# Changing a minibinder against a universal stress protein

A phenylalanine in a loop marked this site on a universal stress protein from Nitrososphaera sp., beside helices bearing both greasy and charged side chains. All structures and binding effects described here came from prediction, not measurement.

Target sequence: MVMKILVPFDFSEPSAKALRHAMTLSGVMSSKNEVIVLHVIEELSTRMALEQAFGTGRWKEEEERRKKEGKETELGEYEQDLVAQMERYAKRIAEEVGAGAPAMRYLIRVGGRPADRILEVAKEESCDLVVLGSVGHSGLAKMLKMGSVSREVLEKSPCPATIVH

Starting binder, 90 residues: SRVREIRRRLYELIHKVRDARKNGPDREALEEALREFRELLAESDALSARMRRGLRSLFFILIDKFARTFGEDVAEEIERELRPVLFRDD

Predicted starting complex, target first:
């Protein structure tokens, strides 16, 4: 059985540390593991970009037109571009770790609250572990602050979850 | 509306940089694209942290297009400029 490790990733340093940890952990387990890298696109940001390009009300018509022409939809192109960037970062991190990379999967979810999308994927993919980045904190009275997303996922996760600092 | 306008211009710049790859990118195309990137980043710097988070996906897509069109060294340079703006807490 392949262990599935979910890593929410938003290109921030905390999320990069989480991904590095998951890759390292996968290597020491000696089992063939799968790391699932998940990026959540806020629907409003993606929809607003498309609406500005094609005007309000034409977004769905343009998506359907591209499908009829056999072209990749604009949202599909966004997702492919983001997956390519996630792969680029994962490759860079794997080189830093120096071990063979685990089997990698890249998932995009669009819209809604990031915590909800993360919890849904953890359940849908039957993940065995969720590895989360923390929000960095500076100062002498150092306290690790979890972002609202990380705290909510930690509280509600269907499987063990860990925070990487 | 300011964040909507920045998104639209980011989307247009993404396509412009992608198209420059087809046309044999040169130094003039690079300098124009960098100028537009820096203008958009400066305008984004004035937004709230929440709004700047909403722009992350498009900016990282743009980094991908700069890397494919103008090379990894350029992409690394613009990423270094971008991070203090997009990941700053307020």
């Amino acid at each position: 059985m392949v262990m599935k490790i979910l890593v929410p990733f938003d290109f921030s340093e905390p999320s990069a540390k989480a991904l590095r940890h998951a890759m390292t952990l996968s290597g020491v387990m000696s089992s063939k593991n799968e790391v699932i890298v998940l990026h959540v696109i806020e629907e409003l940001s993606t929809r607003m970009a498309l609406e500005q390009a094609f005007g309000t009300g034409r977004w769905k018509e343009e998506e359907e037109r591209r499908k009829k022409e056999g072209k990749e939809t604009e949202l599909g192109e966004y997702e492919q571009d983001l997956v390519a960037q996630m792969e680029r970062y994962a490759k860079r991190i794997a080189e830093e770790v120096g071990a063979g990379a685990p089997a990698m999967r890249y998932l995009i979810r669009v819209g809604g609250r990031p915590a909800d999308r993360i919890l849904e994927v953890a359940k849908e993919e039957s993940c065995d572990l969720v590895v989360l980045g923390s929000v960095g904190h500076s100062g002498l009275a150092k306290m690790l602050k979890m972002g609202s997303v990380s705290r909510e996922v930690l509280e509600k996760s269907p499987c063990p979850a860990t925070i990487v600092h | 509306s300011r964040v909507r306008e920045i998104r639209r211009r980011l989307y247009e710049l993404i396509h412009k940089v992608r198209d420059a790859r087809k046309n044999g990118p040169d130094r003039e195309a690079l300098e124009e694209a960098l100028r537009e990137f820096r203008e958009l980043l400066a305008e984004s710097d004035a937004l709230s942290a929440r709004m700047r988070r909403g722009l992350r996906s498009l900016f990282f897509i743009l980094i991908d297009k700069f890397a494919r069109t103008f090379g990894e060294d350029v992409a690394e340079e613009i990423e270094r400029e971008l991070r203090p703006v997009l990941f700053r807490d307020d």

Each variant altered one binder position in the parent, the best design up to that point.

## 1. Position 7, helix 1

Taken alone, R to M at position 7 was predicted to tighten binding. Arginine had rested against target S45 and M48; methionine also reached L44 and A49. A flexible, uncharged side chain probably suited this largely nonpolar patch. The variant became the parent.

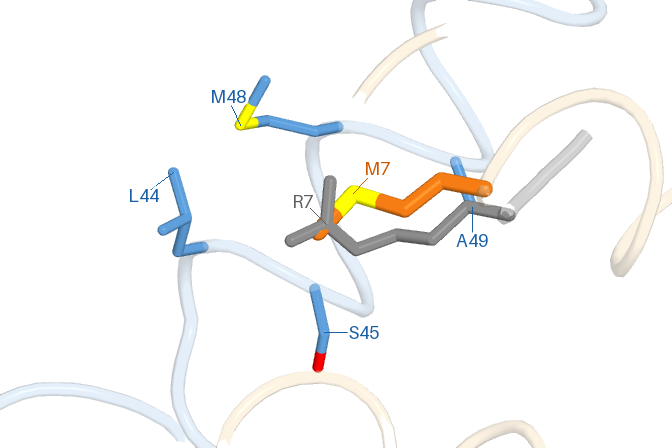
R to M at position 7 (old side chain gray, new orange), with target L44, S45, M48 and A49 in blue. These views use one predicted model apiece and draw its polar contacts as dashes; a bond that most other predictions lack is treated as absent in the text.

## 2. Position 54, helix 3

It seemed from the model that G to A at position 54 left affinity lower. The backbone hydrogen bond to target S45 survived, while binder M7 slipped off target A49. The added methyl group may have nudged this parent's fit, but the cause was unclear.

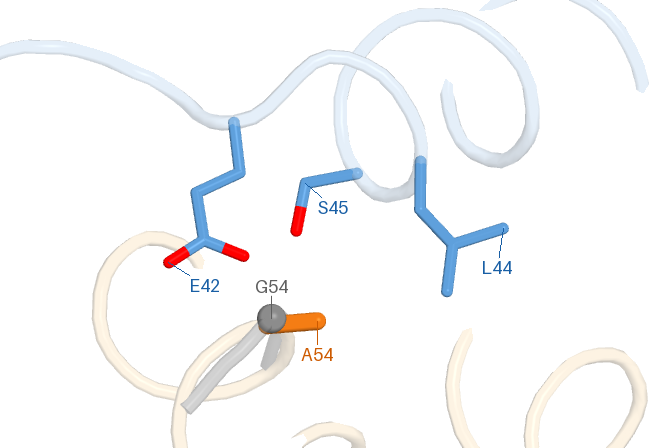
G to A at position 54, with target E42, L44 and S45.

## 3. Position 4, helix 1

Here R to E at position 4 was examined, and predicted binding was essentially unaffected. Glutamate still lay against target M48 but no longer reached Q52. Neither partner was charged, perhaps explaining why reversing the charge mattered little. The parent kept R4.

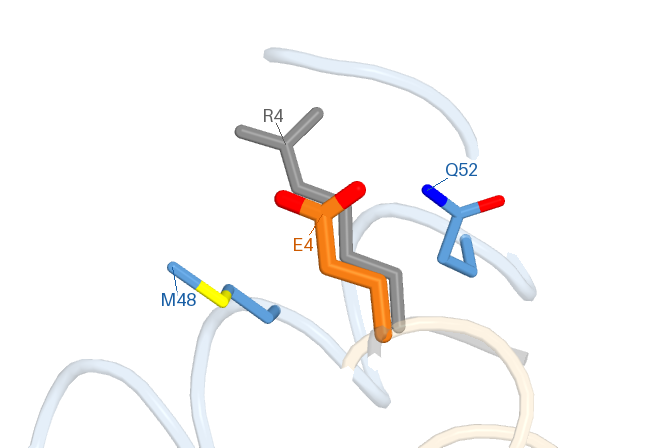
R to E at position 4, with target M48 and Q52.

## 4. Position 60, helix 3

Introduced into the parent, F to R at position 60 produced a large loss in predicted binding. Phenylalanine had nestled against target F11 and Y89; with arginine, the binder could not be placed reliably. These aromatic neighbours presumably made a poor home for a charge.

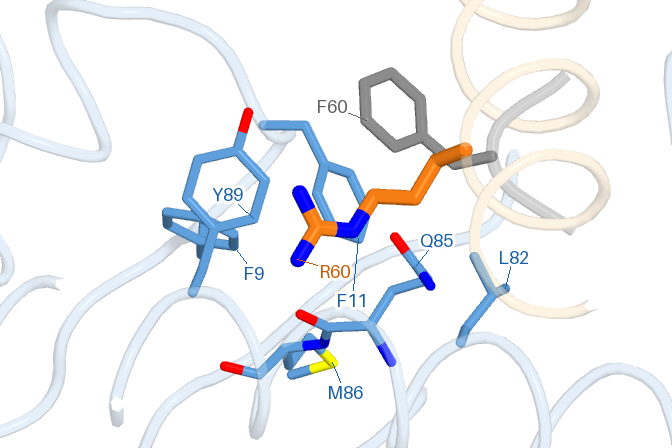
F to R at position 60, with the variant laid onto the earlier pose and target F11, L82, Q85 and Y89 among the residues drawn.

## 5. Position 79, helix 4

The variant with E to W at position 79 was expected to bind far less tightly. Glutamate had hydrogen-bonded to target Y89, and no dependable arrangement emerged with tryptophan. The bulky ring probably could not replace a carboxylate beside that hydroxyl and the positive target R92.

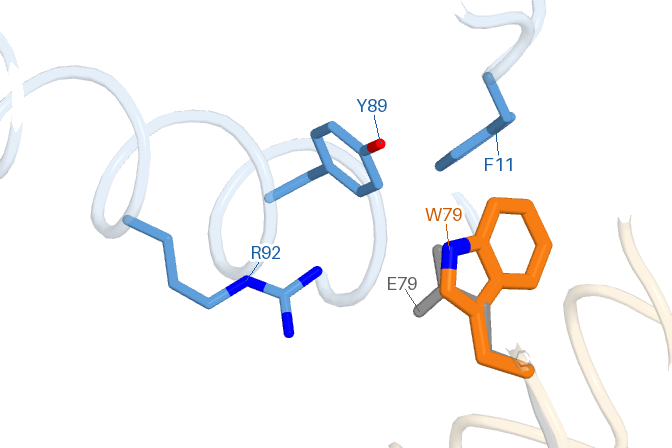
E to W at position 79, with target F11, Y89 and R92.

## 6. Position 14, helix 1

Changing I to G at position 14 appeared to leave computed affinity much lower. Isoleucine had only grazed target Y78, and glycine made no lasting contact. Nearby, binder H15 lost its hydrogen bond to target E74, and binder R18 its salt bridge to target E77. Glycine may have loosened the helix presenting them.

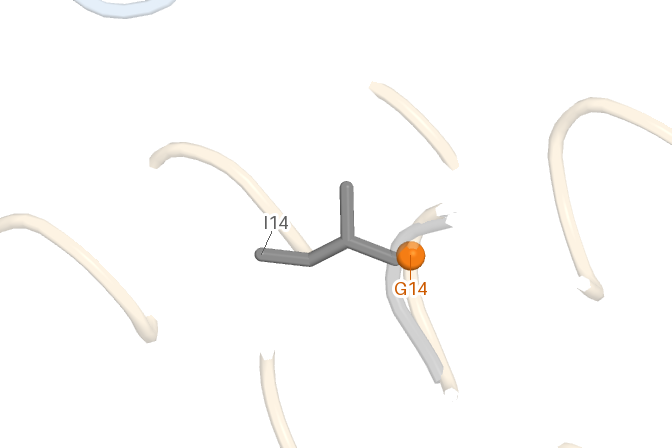
I to G at position 14, with the old binder laid onto the new pose and no target residue near enough to draw.

## 7. Position 83, helix 4

Next came R to H at position 83, which enhanced predicted binding. Histidine gave up arginine's hydrogen bond to the target F11 backbone but retained the one to Y89. Elsewhere, binder R68 gained a salt bridge to target D81. The compact ring may have let the helices settle more favorably, and this variant became the parent.

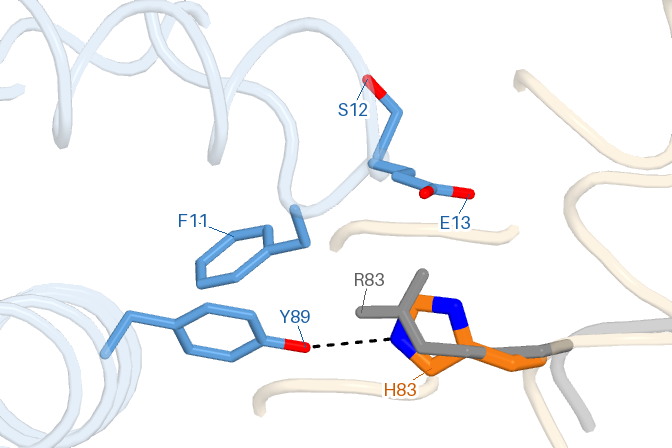
R to H at position 83, with target F11, S12, E13 and Y89.

## 8. Position 87, helix 4

In this parent, F to Y at position 87 brought a steep fall in modelled binding. Tyrosine still leaned on target F11 and S12 and added a hydrogen bond to the D10 backbone. However, helix 3 lost contacts with target D81 and Q85, suggesting that accommodating the hydroxyl shifted the binder.

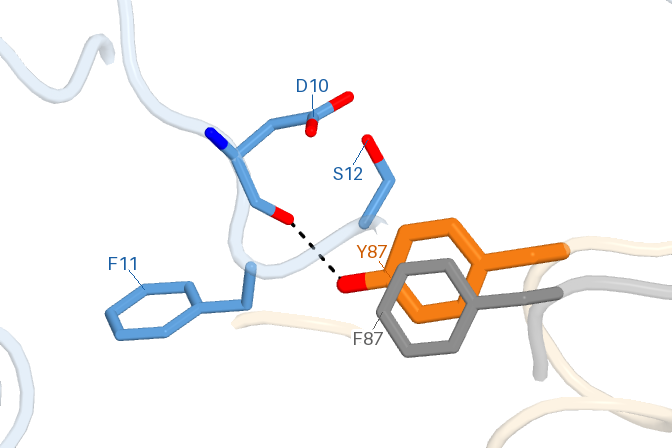
F to Y at position 87, with target D10, F11 and S12.

## 9. Position 54, helix 3

On the newer parent, G to A at position 54 was predicted to bind about as tightly. The backbone bond to target S45 again persisted, and no other contacts changed. The methyl group's earlier cost apparently depended on context. Glycine stayed.

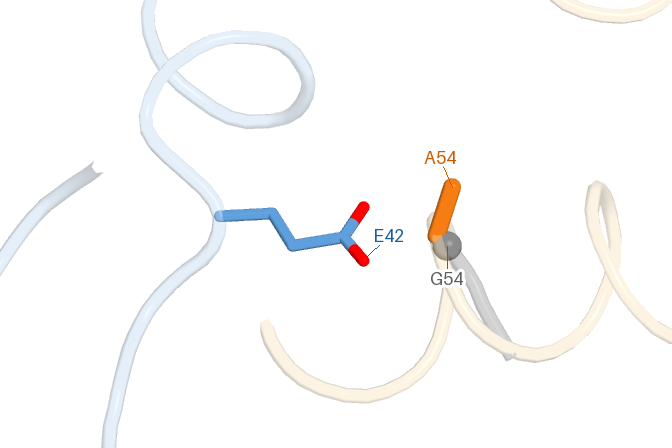
G to A at position 54, with target E42.

## 10. Position 60, helix 3

Repeating F to R at position 60 left predicted affinity far lower. Phenylalanine had now been lying against target Q85 as well as F11 and Y89. Arginine again yielded no trustworthy complex, consistent with a need for nonpolar packing here.

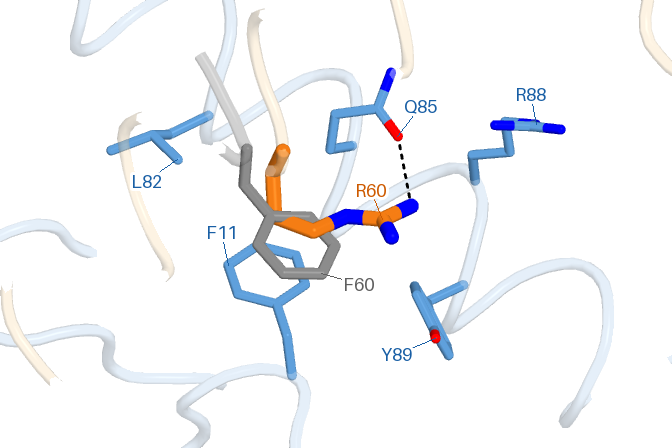
F to R at position 60, with target F11, L82, Q85, R88 and Y89.

## 11. Position 76, helix 4

When E to W at position 76 was examined, computed binding was sharply diminished. Glutamate had merely brushed target R88, whereas tryptophan spread across R88, Y89 and R92. Salt bridges from binder E79 to target R92 and binder R68 to target D81 disappeared, so the extra bulk probably displaced more useful interactions.

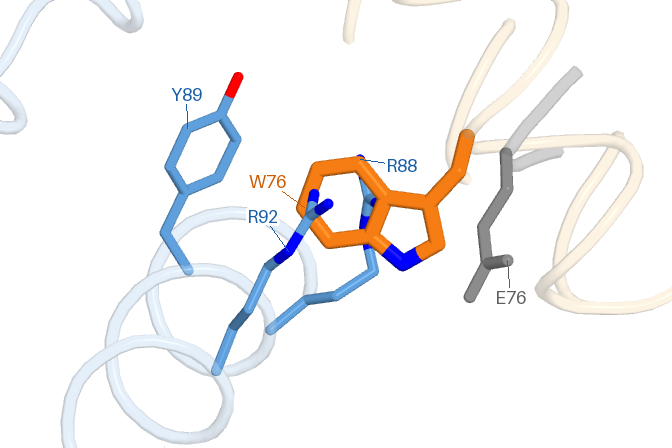
E to W at position 76, with target R88, Y89 and R92.

## 12. Position 11, helix 1

Introducing Y to L at position 11 produced a predicted gain in binding. Tyrosine had touched target A53 and Y78; leucine kept only Y78, to which binder H15 now hydrogen-bonded. The smaller hydrophobic side chain may have allowed that ring a better fit against the helix. This change was carried forward.

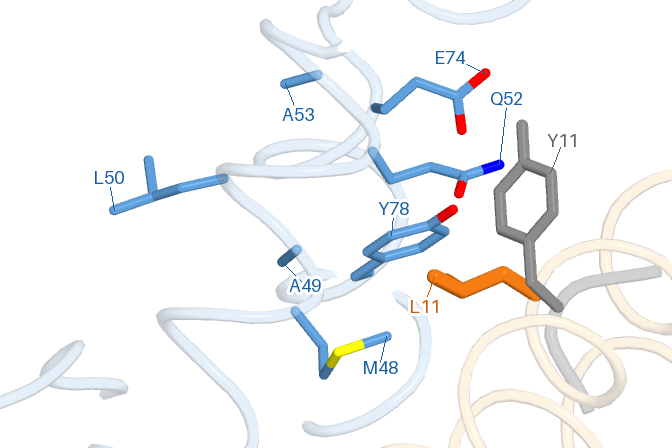
Y to L at position 11, with target A53, E74 and Y78 among the residues drawn.

## 13. Position 61, helix 3

By itself, I to L at position 61 was expected to weaken binding greatly. Both isomers met target Y78, D81 and L82. Yet binder F60 and D64 lost contacts with target Q85, and binder K65 its salt bridge to target E77. Moving the side chain's branch point probably altered how the helix was seated.

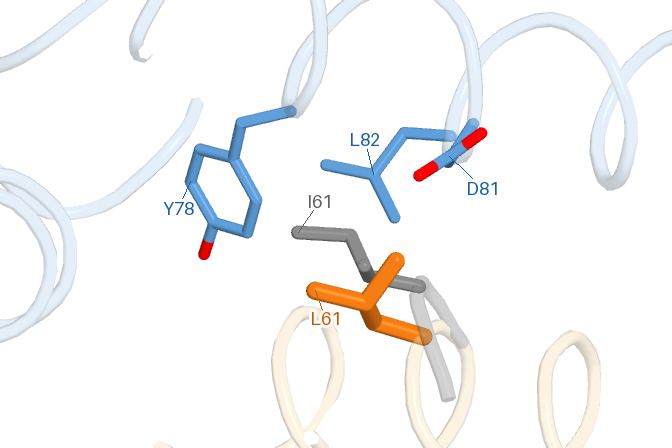
I to L at position 61, with target Y78, D81 and L82.

## 14. Position 60, helix 3

It seemed that G in place of F at position 60 left modelled affinity much lower. Without the ring against target F11, Q85 and Y89, no convincing bound structure emerged. Glycine added no charge, so the missing ring was the likeliest explanation shared with arginine.

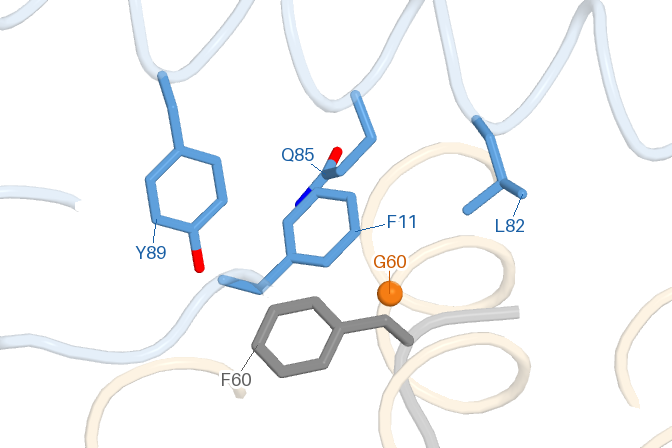
F to G at position 60, with target F11, L82, Q85 and Y89.

## 15. Position 87, helix 4

Here F to W at position 87 was examined, and predicted binding was diminished. Tryptophan preserved the packing on target F11 and S12, and binder R56 gained a salt bridge to target E42. The contacts did not explain the loss, though both tyrosine and tryptophan may have been too large or polar for this spot.

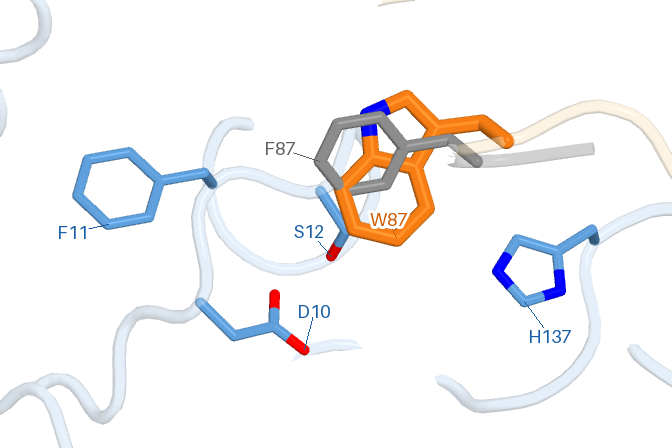
F to W at position 87, with target D10, F11, S12 and H137.

## What the predictions favored

The best design combined R to M at position 7, Y to L at position 11 and R to H at position 83, and was predicted to bind far better than the starting binder.

Final sequence: SRVREIMRRLLELIHKVRDARKNGPDREALEEALREFRELLAESDALSARMRRGLRSLFFILIDKFARTFGEDVAEEIERELHPVLFRDD

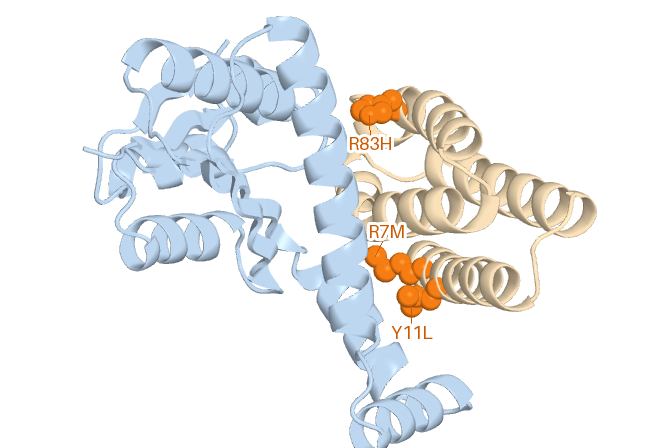
The final complex, with target pale blue, binder pale orange and changed side chains as orange spheres.

The predictions favored a closely fitted hydrophobic centre: phenylalanine at binder positions 60 and 87 around target F11, and isoleucine at 61 against target Y78 and L82. On helix 1, they preferred methionine at 7 beside target M48 and leucine at 11 beside target Y78.

Around that centre, they favored binder E79 and H83 hydrogen-bonding to target Y89, with E79 also pairing with target R88 and R92. Binder R18, K65 and R68, never varied, complemented the acidic stretch of target E74, E77 and D81.

The models argued against glycine at binder positions 14 or 60, arginine at 60, leucine at 61, tryptophan at 76 or 79, and larger rings at 87. Alanine at 54 and glutamate at 4 offered nothing. Added contacts did not ensure better predicted binding, especially when neighbouring interactions gave way.